The starting design is an antibody Fv set against a PAAR domain-containing protein from Paraburkholderia.

Target: MTTYYAIVDGDPISSGGNVHVLERDEWIEGPDGRERAVAYLGDQAYCEACKTWGVLVPHAGIARYLRTDHHKRGAQAVSGDGVICKCEPMPVVMAVYGRSESMDDIGDSARLLKAQTPSRDIYDERFTLTDREGNPLRNVRYRVRTGSNVLASGVTDSGGRTQRIVTNGSQALRLEVEH

Starting design: VH: QVQLVQSGAEVKKPGSSVKVSCKASGGSIRNFLISWVRQAPGQGLEWMGWIIAKYDLANYAQKFQGRVIITADESSNTAYMELNSLKSEDTAVYYCAKSPNPYDDDDDSDAGMQFNIWGQGTMVTVSS VL: DIVLTQTPLSLPVSLGDQASISCRSSQSYDPDTGLGPVHWYLQKPGQSPKLLIYKISNRFSGVPDRFSGSGSGTDFTLKISRVEAEDLGVYFCSQDYGYSSVTFGAGTKLELK

The two are predicted to dock like this:
Amino acid sequence: MTTYYAIVDGDPISSGGNVHVLERDEWIEGPDGRERAVAYLGDQAYCEACKTWGVLVPHAGIARYLRTDHHKRGAQAVSGDGVICKCEPMPVVMAVYGRSESMDDIGDSARLLKAQTPSRDIYDERFTLTDREGNPLRNVRYRVRTGSNVLASGVTDSGGRTQRIVTNGSQALRLEVEH
Amino acid sequence: QVQLVQSGAEVKKPGSSVKVSCKASGGSIRNFLISWVRQAPGQGLEWMGWIIAKYDLANYAQKFQGRVIITADESSNTAYMELNSLKSEDTAVYYCAKSPNPYDDDDDSDAGMQFNIWGQGTMVTVSS
Amino acid sequence: DIVLTQTPLSLPVSLGDQASISCRSSQSYDPDTGLGPVHWYLQKPGQSPKLLIYKISNRFSGVPDRFSGSGSGTDFTLKISRVEAEDLGVYFCSQDYGYSSVTFGAGTKLELK
């Protein structure tokens, strides 16, 4: 199991400098009690070592389905993601202010063990979100949690469906929806 | 050296989609930062978004978010821009343009979002 | 959003004149980080834009030295010391904000009197 943290505006990078998020309607509260905008792949950071602006790119080993997919804007950045610039090795983003939100990647081995285990509760599930009349809630952001850990997040498709969610059995899940 | 060659003019009906291609030569698109920029007749320039093919990572101007899809195919060395739900206001010349590479020095200028190489443009006409 | 205001929108000249085009931005350039630089392009009739000046004052490869750029803060200027026939067309400024956005000015048409 590897834990990844959210990245927000102002989070440092390993070569000096910070992530910069310009406009965002999503914020999380950091350990210091301040709300900061959530960073996504394609956002920028200033690299102090290179004296240049760089782009946040995937580099952390997190499973893609654990990244929040926000209205075709791209996937959420996490701790250990990279900043493309002229540095070698590529700098990584570090969660200092984004640490209040975490994602646990249980890995492919946990999925294989679950597939072999006769658990019926939550094996390989995809949720469909509908309104009271049965109409699909399309293009709606969701999160699946156990406690404070995000196990999966994304945006529903045209049928109101979530991504596939794999658990290791008896975990209590909470499905959250944001409008 | 590096050149960008775009697909030919298109005439479209309102509500349809268009997909414009941008084939690179003189370098691999994998390493390029490619933007799409449009110009309505007699009007100025409007940036639509960029792609970095290496990471399959696109970023879009807010105005076009949800209507534009920018992609790249490394095997054909070609970038694409698809604009959906076309309206008459989308009648324009569509350009692809290359900025300096963000992580190496194969261009004449520093890294940034200046456009130092442009395709020839593709006229897209949306009319009933 | 960044707003770029170019003046004048039309600039009639005679060949050999000095010409000056202004670009004012709602977003200040930060010289310490290089955030928010201004670039200049020329678009001749029927052609794609061509880069002239990048990052305020740097001439792009092959651009004649009669073109110069200057500016700081929110105010930027392109100057042509002696206009030649090949310089006629529409001039655009642009400002980028790192990799998050690019905005263009409305353009200045440089044309003969």
């Amino acid at each position: 199991m590897t834990t990844y943290y959210a990245i927000v505006d102002g989070d440092p990078i390993s070569s000096g400098g910070n992530v910069h998020v310009l406009e965002r309607d999503e914020w999380i509260e950091g350990p210091d009690g301040r709300e900061r905008a959530v960073a996504y792949l394609g956002d920028q950071a200033y690299c102090e070592a290179c004296k240049t602006w760089g782009v946040l790119v995937p580099h952390a080993g997190i499973a893609r389905y654990l990244r929040t997919d926000h209205h075709k804007r791209g996937a959420q950045a996490v701790s250990g993601d990279g900043v493309i610039c002229k540095c070698e090795p590529m700098p990584v983003v570090m969660a200092v202010y984004g640490r209040s939100e975490s994602m646990d990647d249980i890995g492919d081995s946990a999925r294989l063990l679950k597939a072999q285990t006769p658990s019926r509760d939550i094996y390989d599930e995809r949720f469909t979100l509908t309104d009271r009349e049965g109409n699909p809630l399309r293009n709606v952001r969701y999160r699946v949690r156990t406690g404070s850990n995000v196990l999966a997040s994304g945006v529903t498709d045209s049928g109101g469906r979530t991504q596939r969610i794999v658990t290791n059995g008896s975990q209590a899940l909470r499905l959250e929806v944001e409008h | 050296q590096v050149q960008l060659v775009q697909s030919g003019a298109e005439v479209k009906k309102p509500g349809s989609s268009v997909k414009v291609s941008c084939k690179a030569s003189g370098g691999s698109i994998r390493n390029f930062l490619i933007s799409w920029v449009r110009q309505a007749p007699g009007q100025g320039l409007e940036w639509m978004g960029w792609i970095i093919a290496k990471y399959d990572l696109a970023n879009y101007a807010q105005k076009f978010q949800g209507r534009v899809i920018i992609t790249a195919d490394e095997s054909s060395n070609t970038a694409y821009m698809e604009l959906n739900s076309l309206k008459s206001e989308d009648t324009a010349v569509y350009y692809c343009a290359k900025s300096p590479n963000p992580y190496d020095d194969d261009d004449d200028s520093d890294a940034g979002m200046q456009f130092n190489i442009w395709g020839q443009g593709t006229m897209v006409t949306v009319s009933s | 959003d960044i707003v770029l205001t170019q003046t004048p929108l039309s600039l009639p000249v005679s060949l050999g004149d000095q010409a000056s085009i202004s670009c004012r931005s709602s977003q200040s350039y930060d010289p310490d980080t290089g955030l928010g630089p201004v670039h200049w392009y020329l678009q001749k009739p029927g052609q794609s834009p061509k880069l002239l000046i990048y990052k305020i004052s740097n001439r792009f490869s092959g651009v004649p030295d009669r073109f110069s750029g200057s500016g700081s803060g929110t105010d930027f200027t392109l100057k042509i010391s002696r206009v030649e026939a090949e310089d006629l067309g529409v001039y655009f400024c642009s400002q980028d904000y790192g990799y998050s956005s690019v905005t263009f000015g409305a353009g200045t048409k440089l044309e003969l009197k």

Numbering runs sequentially along each chain. In CDR-H2, heavy W50, I52, Y55 and L57 cover a largely nonpolar target patch formed by L41, G42, V55, V57, P58 and I84. In CDR-H3, heavy P102 and Y103 lean on target I84, and heavy D105 forms a salt bridge with target K86. Light T33 and L35 of CDR-L1 meet target W53. In CDR-L3, light Y97 and S100 rest on target L22, while light Y99 lies along target W53, G54 and V55 and makes a backbone hydrogen bond to target Q44.

All structures and outcomes here are computed, not measured. Each variant is built on the template, the best design so far, and compared with it.

Q: What does heavy I52F+Y55F do?

A: It is expected to reduce affinity greatly. Heavy I52 contacts target V55 in the template, and heavy Y55 contacts target V57, P58 and I84. The substitutions add bulk at one site and remove a hydroxyl at the other, but the variant cannot be placed reliably, so no new contacts explain the loss.

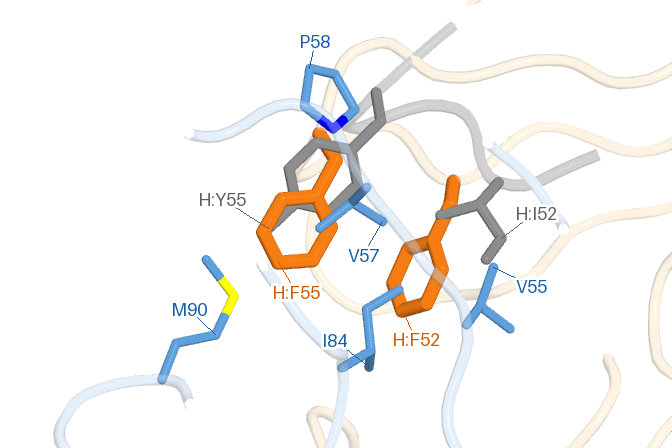
Heavy I52F+Y55F, with old side chains in gray, new ones in orange, and target V55, V57, P58 and I84 in blue. Throughout, dashed lines are the polar contacts of just the one model drawn; the description keeps to bonds found in a majority of the models.

Q: How does heavy W50F + light Y99F fare?

A: The predicted effect is strongly negative. Heavy W50 covers target G42 and V55, whereas the smaller phenylalanine only grazes G42. Light F99 keeps target V55 but loses W53, G54 and the bond to Q44. New hydrogen bonds elsewhere apparently fail to compensate.

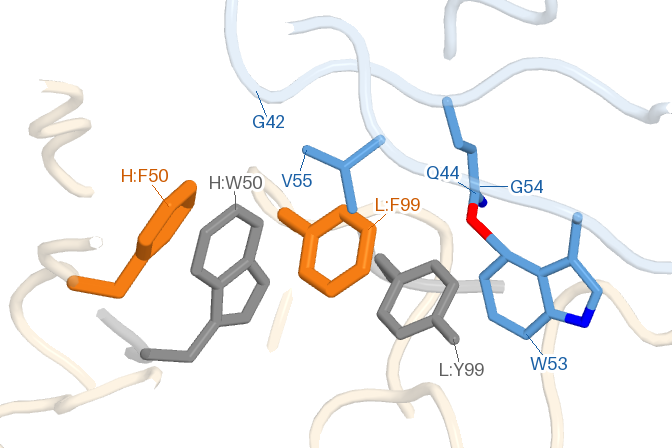
Heavy W50F + light Y99F beside target G42, Q44, W53 and V55.

Q: What about heavy Y103A + light Y99F?

A: This variant is expected to enhance affinity and becomes the template. Heavy A103 gives up the tyrosine's packing against target I84, merely brushing that area. Light F99 keeps the tyrosine's contacts and also presses against target Q44, to which light S100 gains a backbone hydrogen bond. The hydroxyl at light 99 thus seems dispensable, though neither substitution can take sole credit.

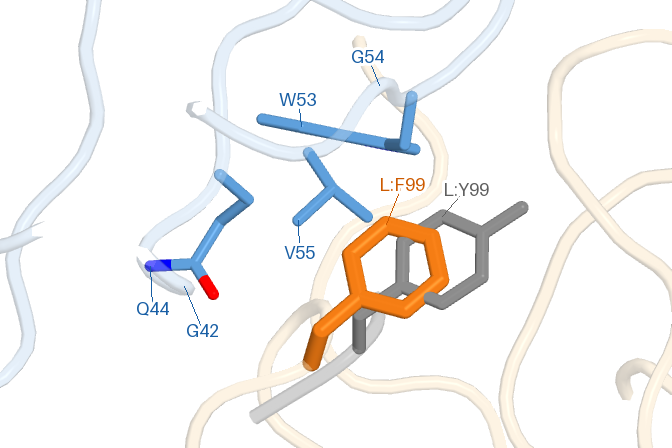
Light Y99F with target Q44, W53, G54 and V55.

Q: What follows from heavy W50Y + light F99H?

A: The variant is less likely to bind, by the model. Heavy Y50 only skims target G42 and V55, again suggesting that a single ring cannot fill the tryptophan's place. Light H99 adds a hydrogen bond to target Q44 but lets go of W53 and G54.

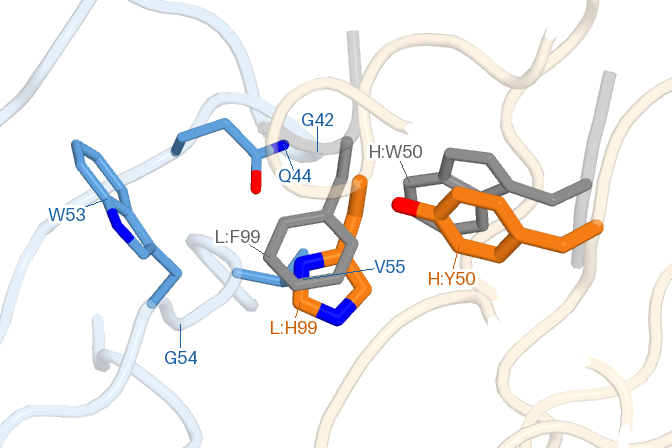
Heavy W50Y + light F99H near target G42, Q44, W53 and V55.

Q: How does heavy Y55I+A103V compare?

A: It is expected to be a much weaker binder. Isoleucine replaces the ring lying against target V57, P58 and I84, and valine adds a branch near I84. With no trustworthy model of the complex, the cause remains open.

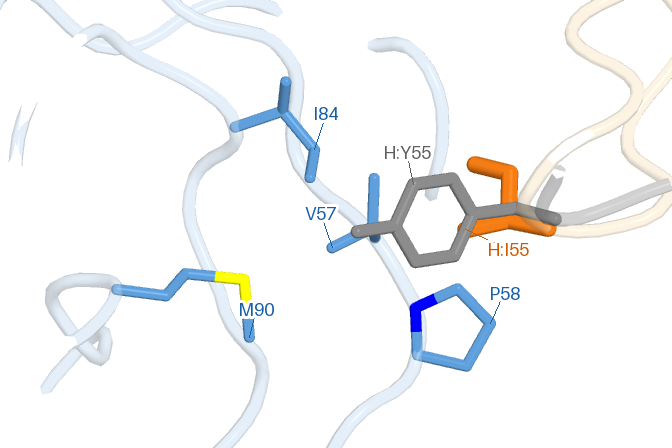
Heavy Y55I with target V57, P58, I84 and M90.

Q: What happens with heavy L57D+D104N?

A: The predicted effect is negative. Heavy L57 sits against target L41 and V57, while the aspartate hydrogen-bonds to target H59 in a changed binding orientation. A charge probably suits that nonpolar spot poorly. Heavy 104, in CDR-H3, has no lasting target contact in either form.

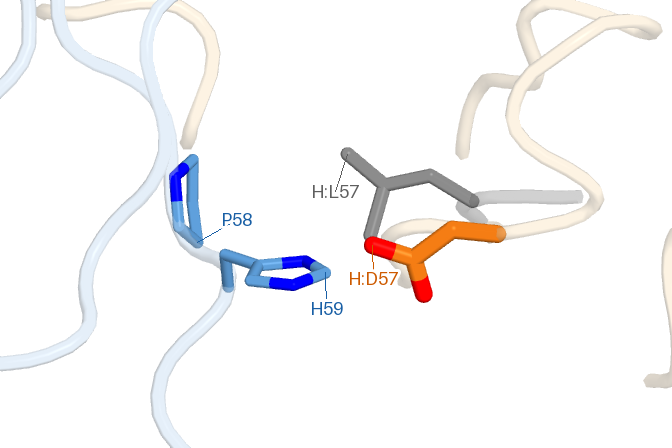
Heavy L57D near target P58 and H59, with the old binder overlaid on the new pose.

Q: And light T33S+S100K?

A: Predicted affinity is about the same, so the template stays. Light K100 trades the serine's hydrogen bonds to target D43 and Q44 for salt bridges with E23 and D43, but approaches the positive target R73. Light S33 loses the threonine's hold on target W53. Gains and losses may cancel.

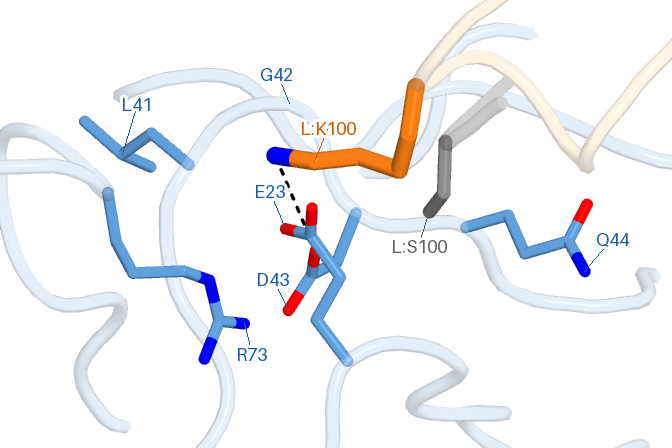
Light S100K among target E23, D43, Q44 and R73.

Q: What does light Y97T+F99M bring?

A: A large drop in affinity is expected. Light T97 hardly reaches target L22 and Q44, where the tyrosine rests. Light M99 retains only target V55, losing Q44, W53 and G54. Flat rings probably cover this surface better than short or flexible side chains.

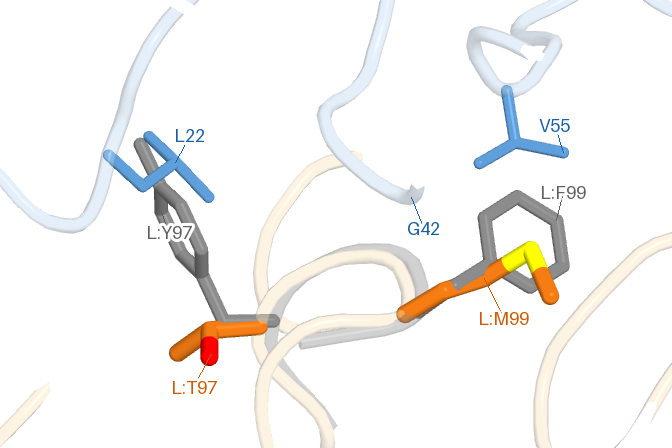
Light Y97T+F99M near target L22, G42 and V55, with the old binder overlaid on the new pose.

Q: How does light T33S+F99Q turn out?

A: By the model, it is far less likely to bind. Light S33 preserves the contacts with target W53 this time, but light Q99, like methionine, holds only target V55. That points to the missing ring as the likelier cause.

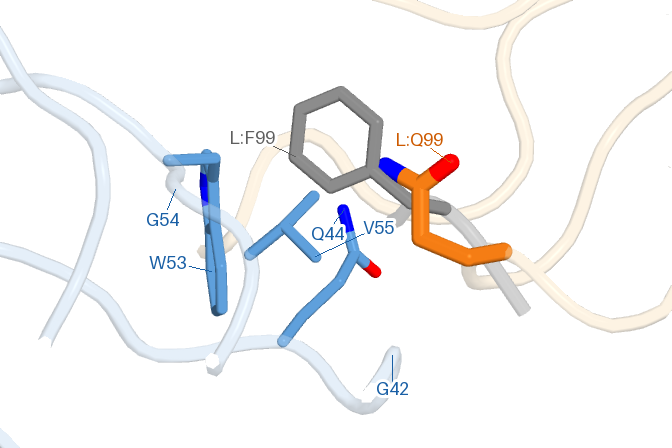
Light F99Q beside target Q44, W53, G54 and V55.

Q: What is the effect of heavy L57E+P102A?

A: It is expected to reduce affinity sharply. The binder shifts, and heavy E57 meets target H59 instead of L41 and V57, echoing the aspartate. Heavy A102 keeps target I84 but loses G54, and removing proline may also loosen CDR-H3.

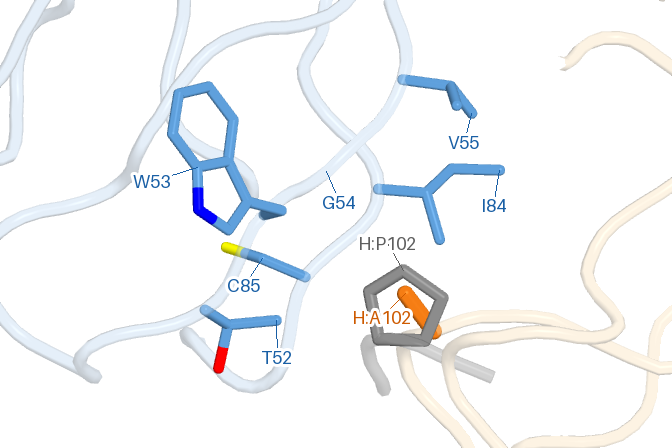
Heavy P102A with target G54, V55, I84 and C85.

Q: What comes of heavy L57P + light S100G?

A: The model expects a far weaker binder. In a new orientation, heavy P57 lies against target P58 rather than L41 and V57. Light G100 loses the serine's bonds to target D43 and Q44 and only brushes K72, R73 and G74. Both residues have unusual backbone preferences, which could reshape their loops.

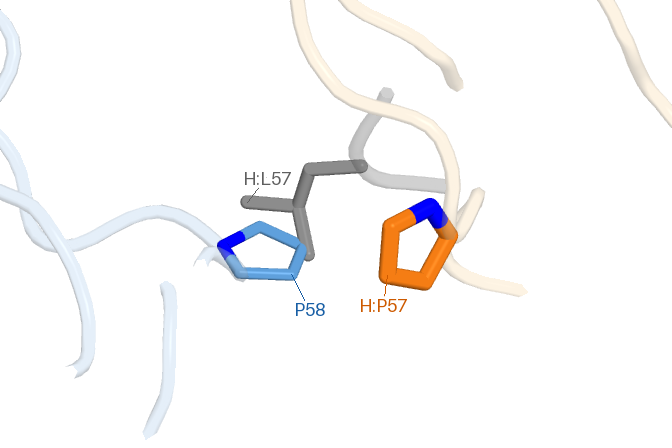
Heavy L57P near target P58, with the old binder overlaid on the new pose.

Q: Where does heavy Y55N + light G98D lead?

A: The predicted effect is very negative. The binder docks differently, with heavy N55 meeting target M90 instead of V57, P58 and I84. Light D98 contacts target L41, whereas the glycine grazes Q44. Losing a broad ring or crowding a charge into CDR-L3 could each be responsible.

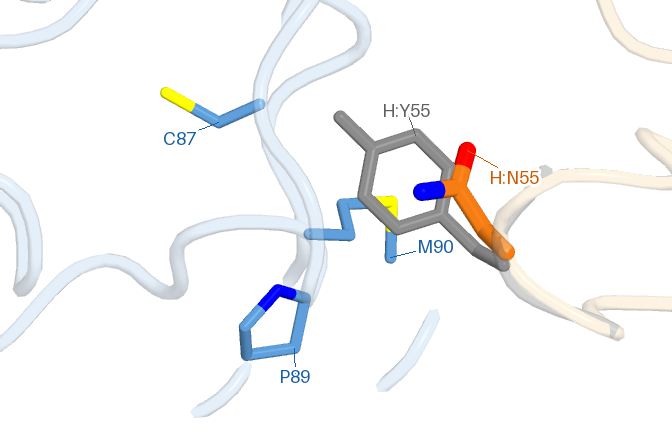
Heavy Y55N near target C87, P89 and M90, with the old binder overlaid on the new pose.

Q: How does heavy A111M + light L35F fare?

A: It is expected to be a stronger binder and becomes the template. In CDR-H3, heavy A111 scarcely reaches target T52 and W53, but methionine extends onto G54, V55 and I84. Light F35 keeps target W53 and adds L22. Some CDR-H2 contacts lapse, while heavy D108 gains a backbone hydrogen bond to target K86. Fuller coverage of nonpolar surface plausibly explains the pair's gain.

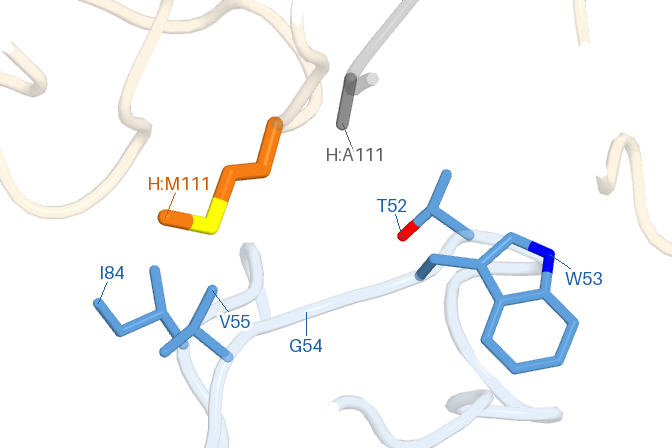
Heavy A111M with target T52, W53, G54, V55 and I84.

Q: What does light F35L+S100R do?

A: The predicted effect is roughly neutral, and the template is kept. Light L35 reaches target L22 and W53 just as phenylalanine does. Light S100 simply rests against target E23, whereas arginine forms salt bridges with E23 and D43. As with lysine, repulsion from target R73 may offset them.

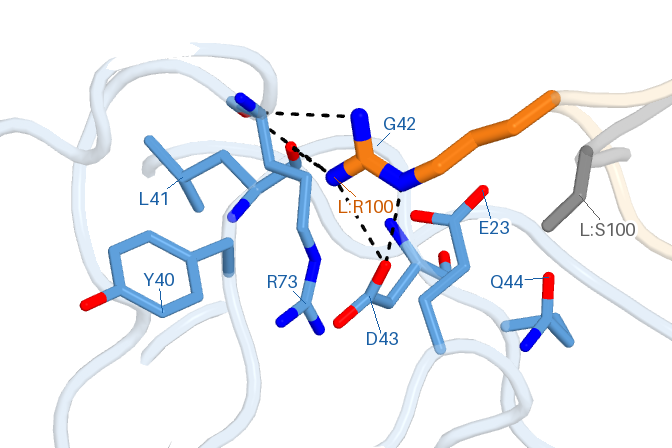
Light S100R among target E23, L41, G42, D43 and R73.

Q: What about heavy L57G + light Y97G?

A: Binding is much less likely, by the model. Heavy L57 now contacts target L41 and G42 in the template, and light Y97 contacts target L22. Neither glycine keeps a stable contact and the binder moves, suggesting that one or both side chains help position it.

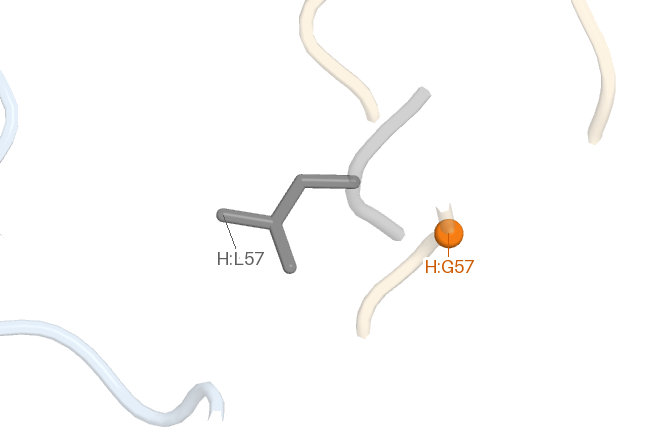
Heavy L57G, with the old binder overlaid on the new pose and no target residue near enough to draw.

The best design overall carries heavy Y103A+A111M and light L35F+Y99F, and it is expected to be a far stronger binder than the start.

Final design: VH: QVQLVQSGAEVKKPGSSVKVSCKASGGSIRNFLISWVRQAPGQGLEWMGWIIAKYDLANYAQKFQGRVIITADESSNTAYMELNSLKSEDTAVYYCAKSPNPADDDDDSDMGMQFNIWGQGTMVTVSS VL: DIVLTQTPLSLPVSLGDQASISCRSSQSYDPDTGFGPVHWYLQKPGQSPKLLIYKISNRFSGVPDRFSGSGSGTDFTLKISRVEAEDLGVYFCSQDYGFSSVTFGAGTKLELK

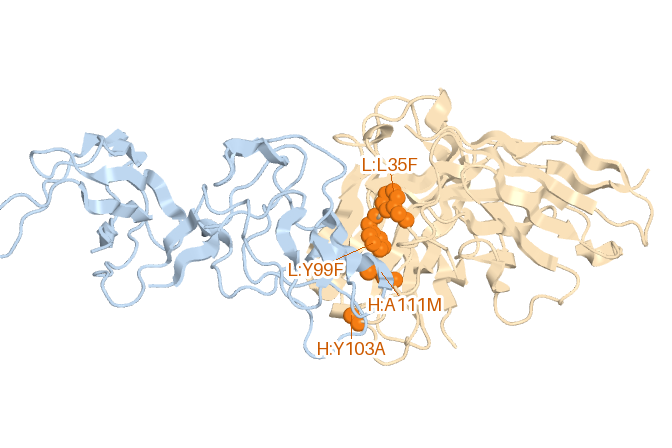
The final complex, with the target pale blue, the binder pale orange and the substituted side chains as orange spheres.

The predictions favor broad nonpolar coverage of the target strand from W53 to V57 and of nearby L22, L41 and I84. On the heavy chain, that means tryptophan at 50, tyrosine at 55, leucine at 57, proline at 102 and a long nonpolar side chain at 111, while alanine suffices at 103. On the light chain, it means rings at 97 and 99, with phenylalanine at 99 keeping its backbone bond to target Q44, and light T33 plus leucine or phenylalanine at 35 against target W53. Heavy D108 and D110 add polar contacts with target K86.

Because substitutions come in pairs, these preferences are inferences. The predictions disfavor variants with smaller rings at heavy 50, replacements for heavy Y55, an acid, proline or glycine at heavy 57, small residues at light 97, or histidine, methionine or glutamine at light 99. Variants with a positive charge at light 100 gain salt bridges but no clear predicted affinity.